# Side-chain changes in a minibinder against a mycobacterial TfoX domain protein

The target was a TfoX N-terminal domain-containing protein from an unclassified Mycobacterium.

Target sequence: MRADGHFFASYDRRSNALVVKLPAARVDGLIEAGAAEPFAPSGRRFREWASIGSGREEAWPALLREALAFVAGRVVSGD

Starting binder sequence: NNEGPLSPAERRQAVSDIRQMFAAFVRIARNAGMPESTVRRLHRARDEVLADFKRTGKSEAALDRAERRIDRIMV

Computed backbone of the complex, before any changes:
């Protein structure tokens, strides 16, 4: 998924999870709350990325909106 | 230790880690329908990071560089 040509989310059929781009502090909070998992494709965590399995898909619409707002905020600031 | 000289096995593992990292984001980019030019940028960044790692032998620096390159490309 993209907004104005910027990536903010993708569904990964292999892991059956939504992968979203969010601020690092927000990702940390979601992981702490058990609402997301770290995205760490080779064991190295990408701090602005979160993985949300299909067992929590009720949270997907809200997290998609947050990821969109995060990416859109970067575009406005001159990303 | 990632700051000193790496053994041959450690060097192979670092190369594998770098390749796996970029491969995951190539998959994400394709799933998101991003242009093929994005995939080519990921492949080019991978090759550049690996070339720099081959010269420096510093695996943490290479992984940090890979992360920064990926974040720049996946915007």

All structures and binding effects described here were predicted by computation, and none was measured.

Round 1. The A32G variant, set against the starting design, was predicted to be a stronger binder. In helix 1 of the binder, A32 had rested against target F7. Glycine gave up that contact but formed backbone hydrogen bonds with target M1 and S10, possibly because losing the methyl group let the main chain approach more closely. The variant became the working design.

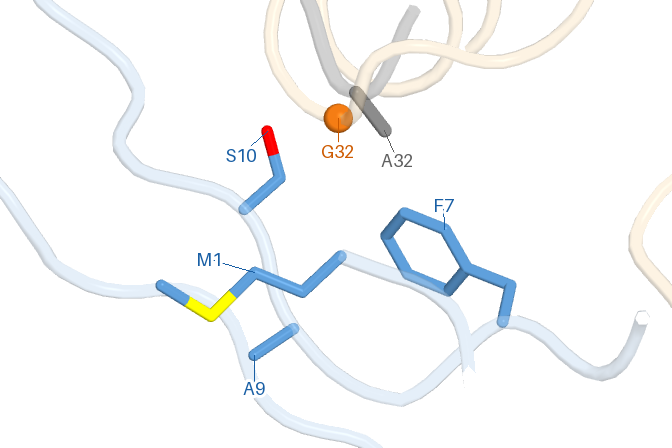
The A32G change beside target M1, F7, A9 and S10, with the old side chain in gray, the new residue in orange and target residues in blue. Throughout, dashed lines are the polar contacts of just the one model drawn; a bond that most other predictions lack is treated as absent in the text.

Round 2. In the presence of F25I, modelled binding appeared essentially unaffected. Like the phenylalanine it replaced in helix 1, isoleucine lay against the target's aromatic F39, F46 and W49, and binder I28 gained contacts with target D12 and V19. An aliphatic side chain apparently served this patch about as well as a ring. The change was not kept.

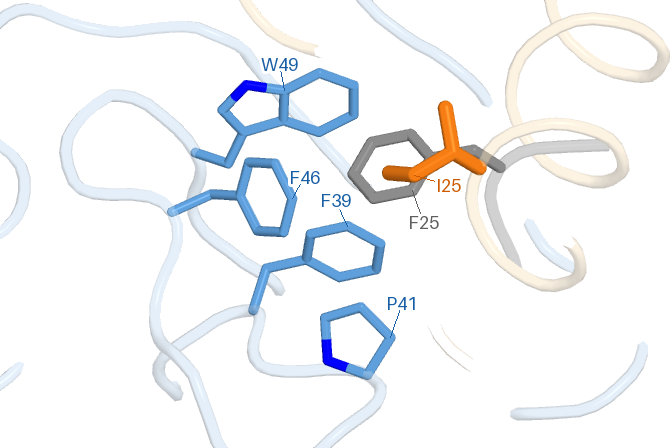
The F25I change with target F39, P41, F46 and W49.

Round 3. I28V amounted to an upgrade in predicted binding. Valine, a carbon smaller, preserved this helix 1 position's contacts with target F7, F39 and W49 and its backbone hydrogen bond to S10. New backbone hydrogen bonds joined binder M21 to target S42 and binder G33 to target R2, although binder N31 lost its bond to the main chain of target Y11. The smaller side chain may have let the helix settle more comfortably. I28V entered the working design.

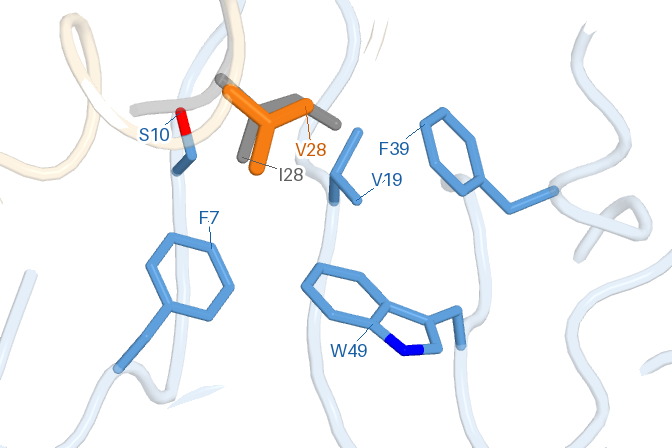
The I28V change with target F7, S10, V19, F39 and W49.

Round 4. E67Q, in helix 3 of the binder, strengthened computed binding. Glutamate had formed a salt bridge with target R44, whereas glutamine hydrogen-bonded to the backbone of target R45 and retained the contact with F46. The bond from binder N31 to target Y11 also returned. Binder E60 and D64 had paired with R44 from the start, so a further acid was perhaps worth less than an amide able to donate a hydrogen bond. The change was carried forward.

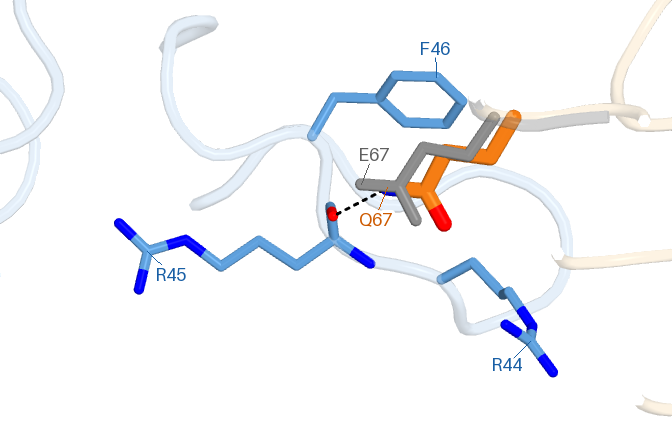
The E67Q change with target R44, R45 and F46.

Round 5. Checked in silico, F25W looked about level with the working design. Tryptophan still met target F39, F46 and W49, but not P41, which F25 had by then come to touch. Binder V28 and M74 both lost contact with target W49. The larger ring seemed to fit at some expense to its neighbours, and phenylalanine stayed.

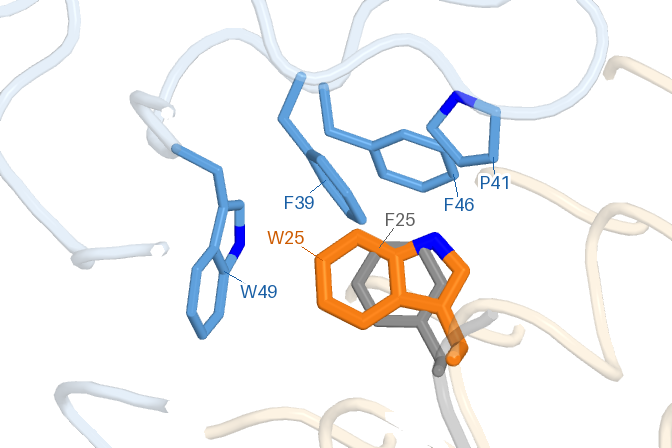
The F25W change with target F39, P41, F46 and W49.

Round 6. Compared with the working design, the L63P variant was a weaker binder in the prediction. Leucine in helix 3 had lain against target R44, which proline scarcely reached, and binder M21 lost both its hydrogen bond and its packing with target S42. Proline is short and tends to distort helices, and either property could have contributed. The change was dropped.

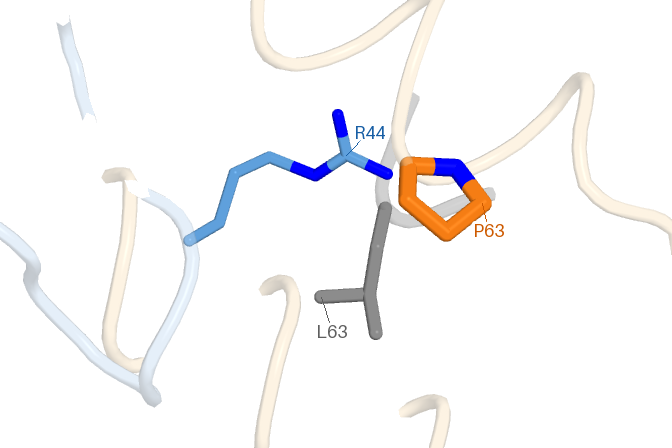
The L63P change with target R44.

Round 7. With F25Y present, predicted binding appeared greatly diminished. Tyrosine touched the same target residues as phenylalanine, namely F39, P41, F46 and W49, so the contacts did not explain the loss. Since the larger tryptophan had been tolerated, the cost of placing a hydroxyl in a nonpolar site was a more plausible cause than bulk alone. The working design kept F25.

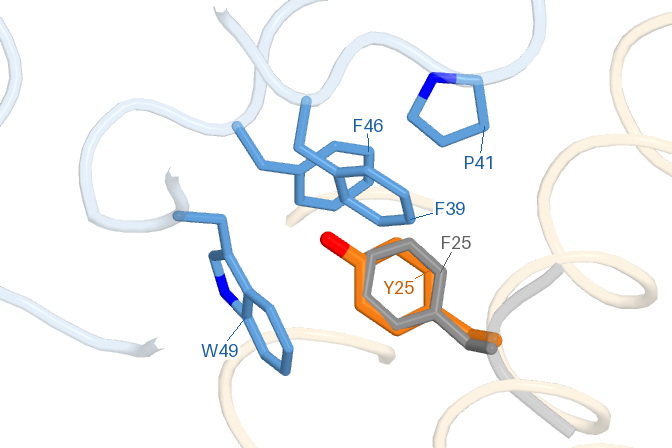
The F25Y change with target F39, P41, F46 and W49.

Round 8. D17M was best regarded as a neutral change for computed binding. Aspartate and methionine at this helix 1 position each made a backbone hydrogen bond with target S42, and the longer, nonpolar side chain found no new partner. Elsewhere, binder N31 lost its bond to target Y11, and binder P35 its contact with target R2. The change was not adopted.

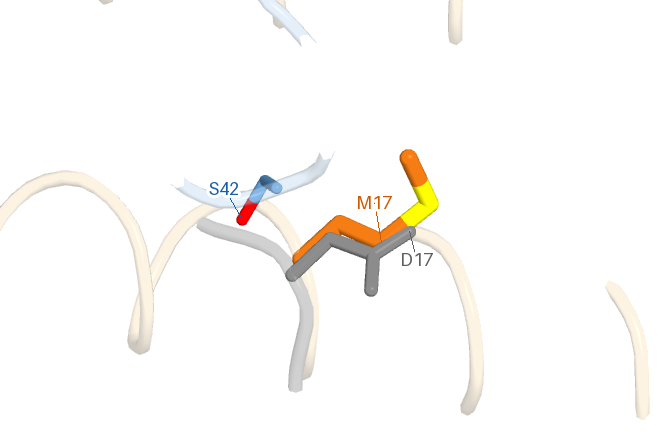
The D17M change with target S42.

Round 9. G33V, in the loop after the binder's first helix, weakened predicted binding. Glycine had made a backbone hydrogen bond with target R2, while valine had no lasting contact with the target. Its neighbours suffered too: binder G32 lost its bond to target M1, and binder M34 came away from R2. Glycine can adopt backbone angles that are unfavourable for a β-branched residue, and the loop probably relied on that freedom. G33 was retained.

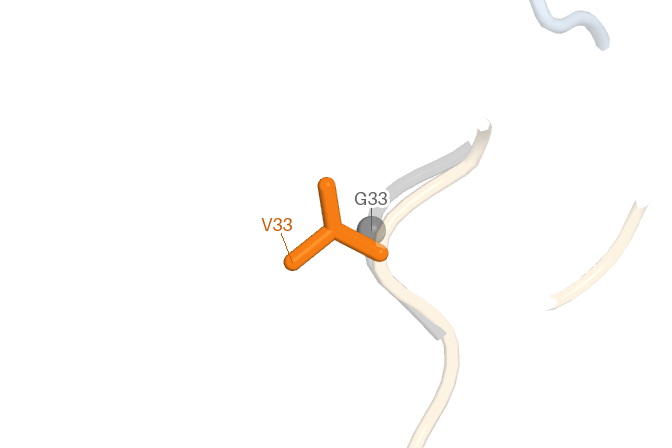
The G33V change, with no target residue near enough to be drawn.

Round 10. On computational evaluation, L63D looked like a large downgrade. Although opposite in charge to target R44, aspartate only grazed it and formed no salt bridge to replace the leucine's packing. Binder M21 again lost its hold on target S42. This suggested that position 63 served as a nonpolar support for the arginine, a role for which a short acid was ill suited. The change was rejected.

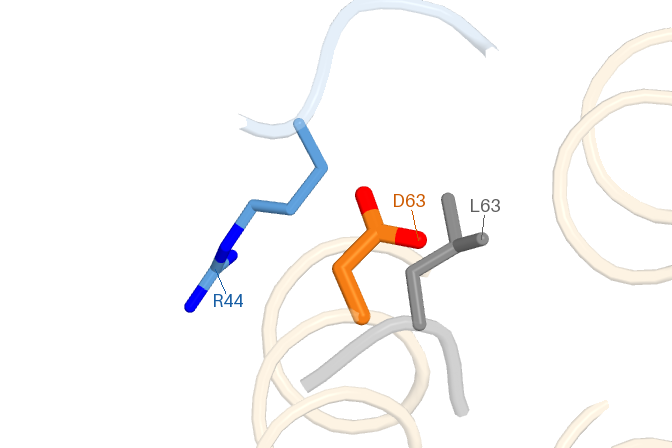
The L63D change with target R44.

Round 11. The M21Y variant was predicted to be a far weaker binder than the working design. Methionine in helix 1 had fitted among target S42, R44 and F46, with a backbone hydrogen bond to S42. The variant could not be placed on the target with confidence, so its contacts were unknown. A rigid ring may have been unable to occupy a space that suited a flexible chain. M21 remained.

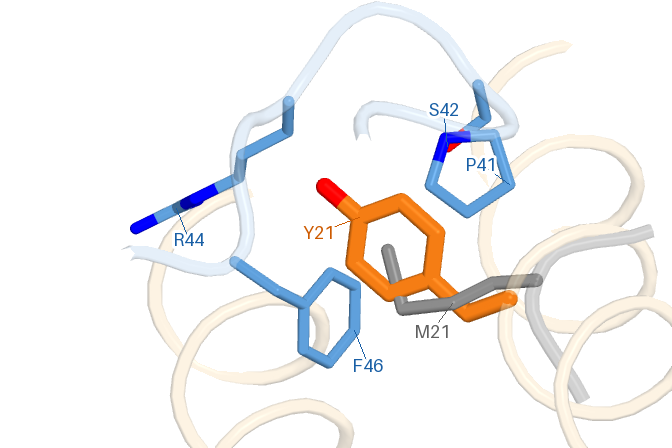
The M21Y change with target P41, S42, R44 and F46.

Round 12. In the presence of V28Y, modelled binding appeared sharply reduced. Valine had nestled against target F7, F39 and W49, but with tyrosine no reliable arrangement of the complex emerged. Crowding was a reasonable inference, consistent with the earlier preference for valine over isoleucine. The change was discarded.

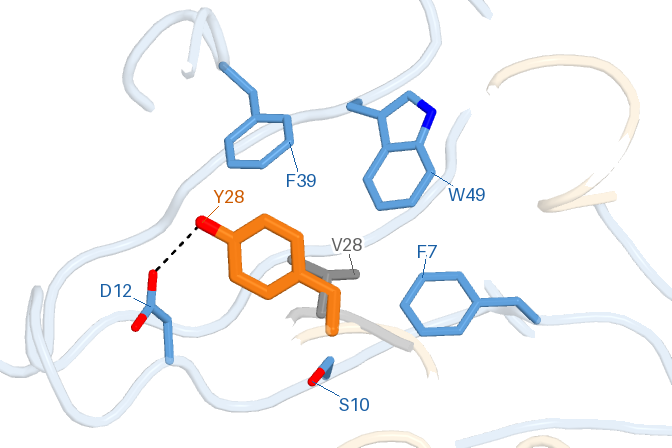
The V28Y change with target F7, S10, D12, F39 and W49.

Round 13. L63Y represented a downgrade in expected binding. Tyrosine leaned on target R44 as leucine had, yet binder M21 lost its hydrogen bond and packing with target S42, and binder P35 parted from target R2. Merely touching the arginine was apparently insufficient, and the ring may have disturbed the fit of the surrounding target loop. Leucine stayed in place.

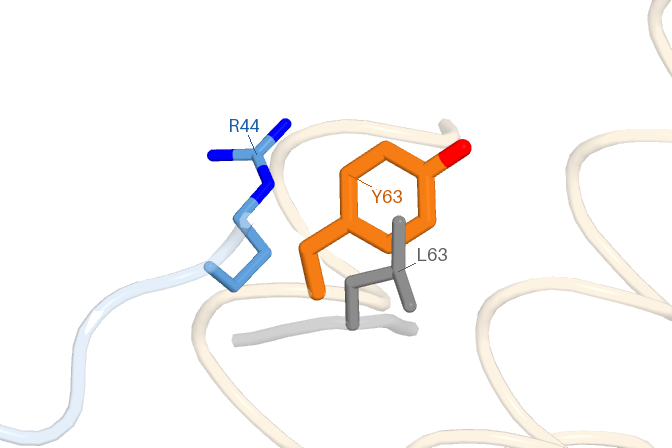
The L63Y change with target R44.

Round 14. N31R, in helix 1 of the binder, greatly weakened computed binding. Asparagine had hydrogen-bonded to the backbone of target Y11, while arginine instead lay against target D12 and formed a salt bridge with it. The Y11 bond had been lost without evident harm in rounds 3 and 8, so the contacts did not readily account for so large an effect. The added bulk, or the added charge near binder R27 and target R14, may have been unfavourable. N31 was kept.

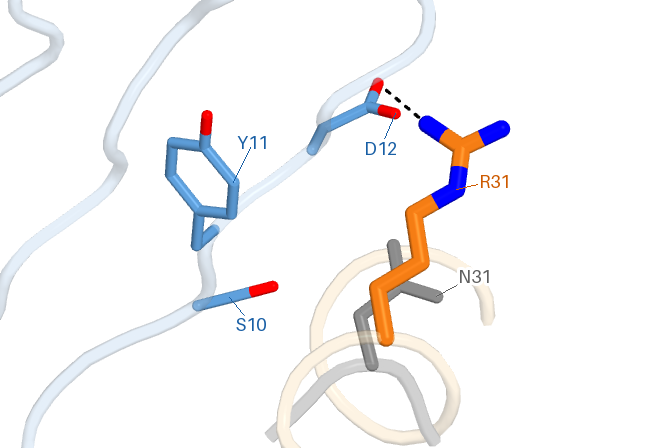
The N31R change with target S10, Y11 and D12.

Round 15. Examined in silico, L63F looked like a step down in binding. Phenylalanine maintained the contact with target R44, but binder M21 once more separated from target S42, and binder F25 left target P41. New contacts from binder D17 to target S42 and binder V75 to target F7 did not compensate. As both phenylalanine and tyrosine fell short, ring shape seemed a likelier cause than the hydroxyl. The change was set aside.

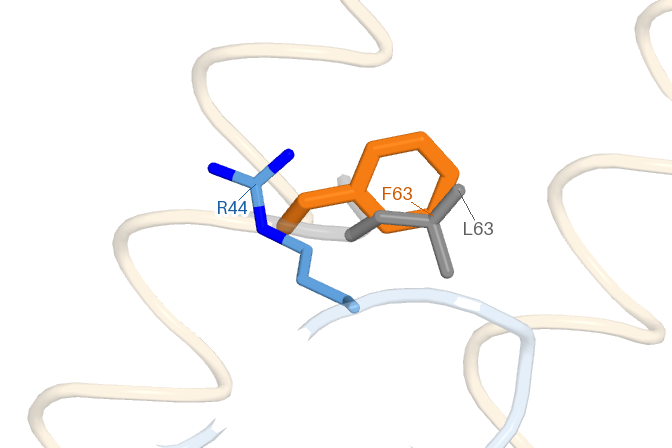
The L63F change with target R44.

Round 16. The V75P variant, set against the working design, was predicted to be a far stronger binder. At the binder's C-terminus, valine had made a backbone hydrogen bond with target H6, and proline made one with target K21 instead. Binder E60 gained a backbone hydrogen bond with target R44, while binder P35 lost contact with target R2. These modest shifts did not fully explain the gain, though proline may have restrained the tail in a favourable conformation. V75P joined the working design.

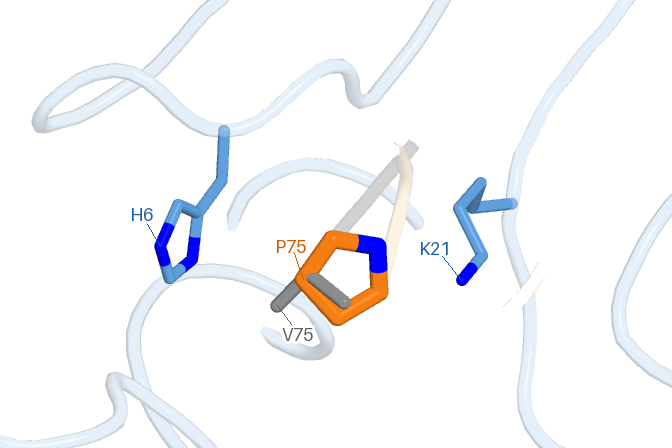
The V75P change with target H6 and K21.

Round 17. With F25Y introduced into the design that now carried P75, predicted binding appeared diminished. Tyrosine again matched the phenylalanine's contacts with target F39, P41, F46 and W49. The penalty was smaller than in round 7, but its recurrence supported the inference that the hydroxyl was poorly accommodated. The change was not kept.

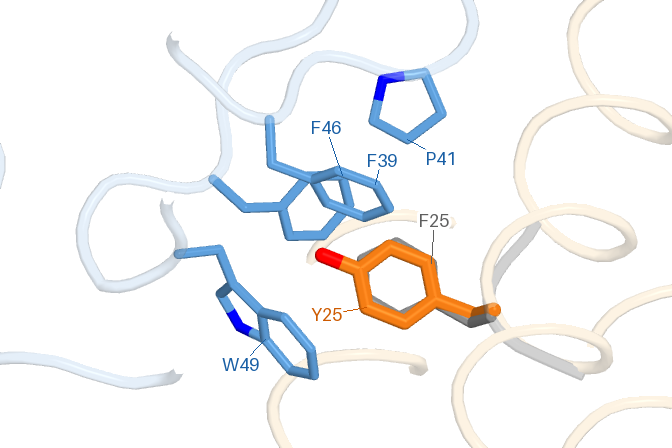
The F25Y change with target F39, P41, F46 and W49.

The best design overall combined A32G, I28V, E67Q and V75P. It was predicted to bind far better than the starting design, and its interface was modelled with confidence.

Final binder sequence: NNEGPLSPAERRQAVSDIRQMFAAFVRVARNGGMPESTVRRLHRARDEVLADFKRTGKSEAALDRAQRRIDRIMP

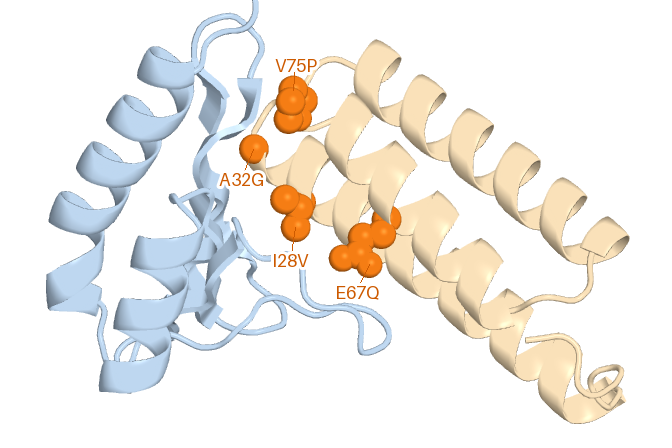
The whole final complex, with the target in pale blue, the binder in pale orange and the side chains that differ from the start as orange spheres.

The predictions favoured a binder that covered the target's aromatic surface of F7, F39, F46 and W49 with nonpolar side chains of suitable size. On helix 1 this meant flexible methionine at 21, compact valine at 28 and phenylalanine at 25, where isoleucine and tryptophan did about as well. Binder M34, I70 and M74 extended that cover, though they were never varied. Around target R44, the favoured binder offered leucine at 63 and neutral glutamine at 67, alongside the untested acids E60 and D64. At the edges, backbone hydrogen bonding was best served by glycine at 32 and 33 and proline at 75.

The predictions disfavoured tyrosine at binder positions 21, 25 and 28, arginine at 31 and valine at 33. They also disfavoured proline, aspartate or an aromatic ring at 63, each of which cost binder M21 its contacts with target S42.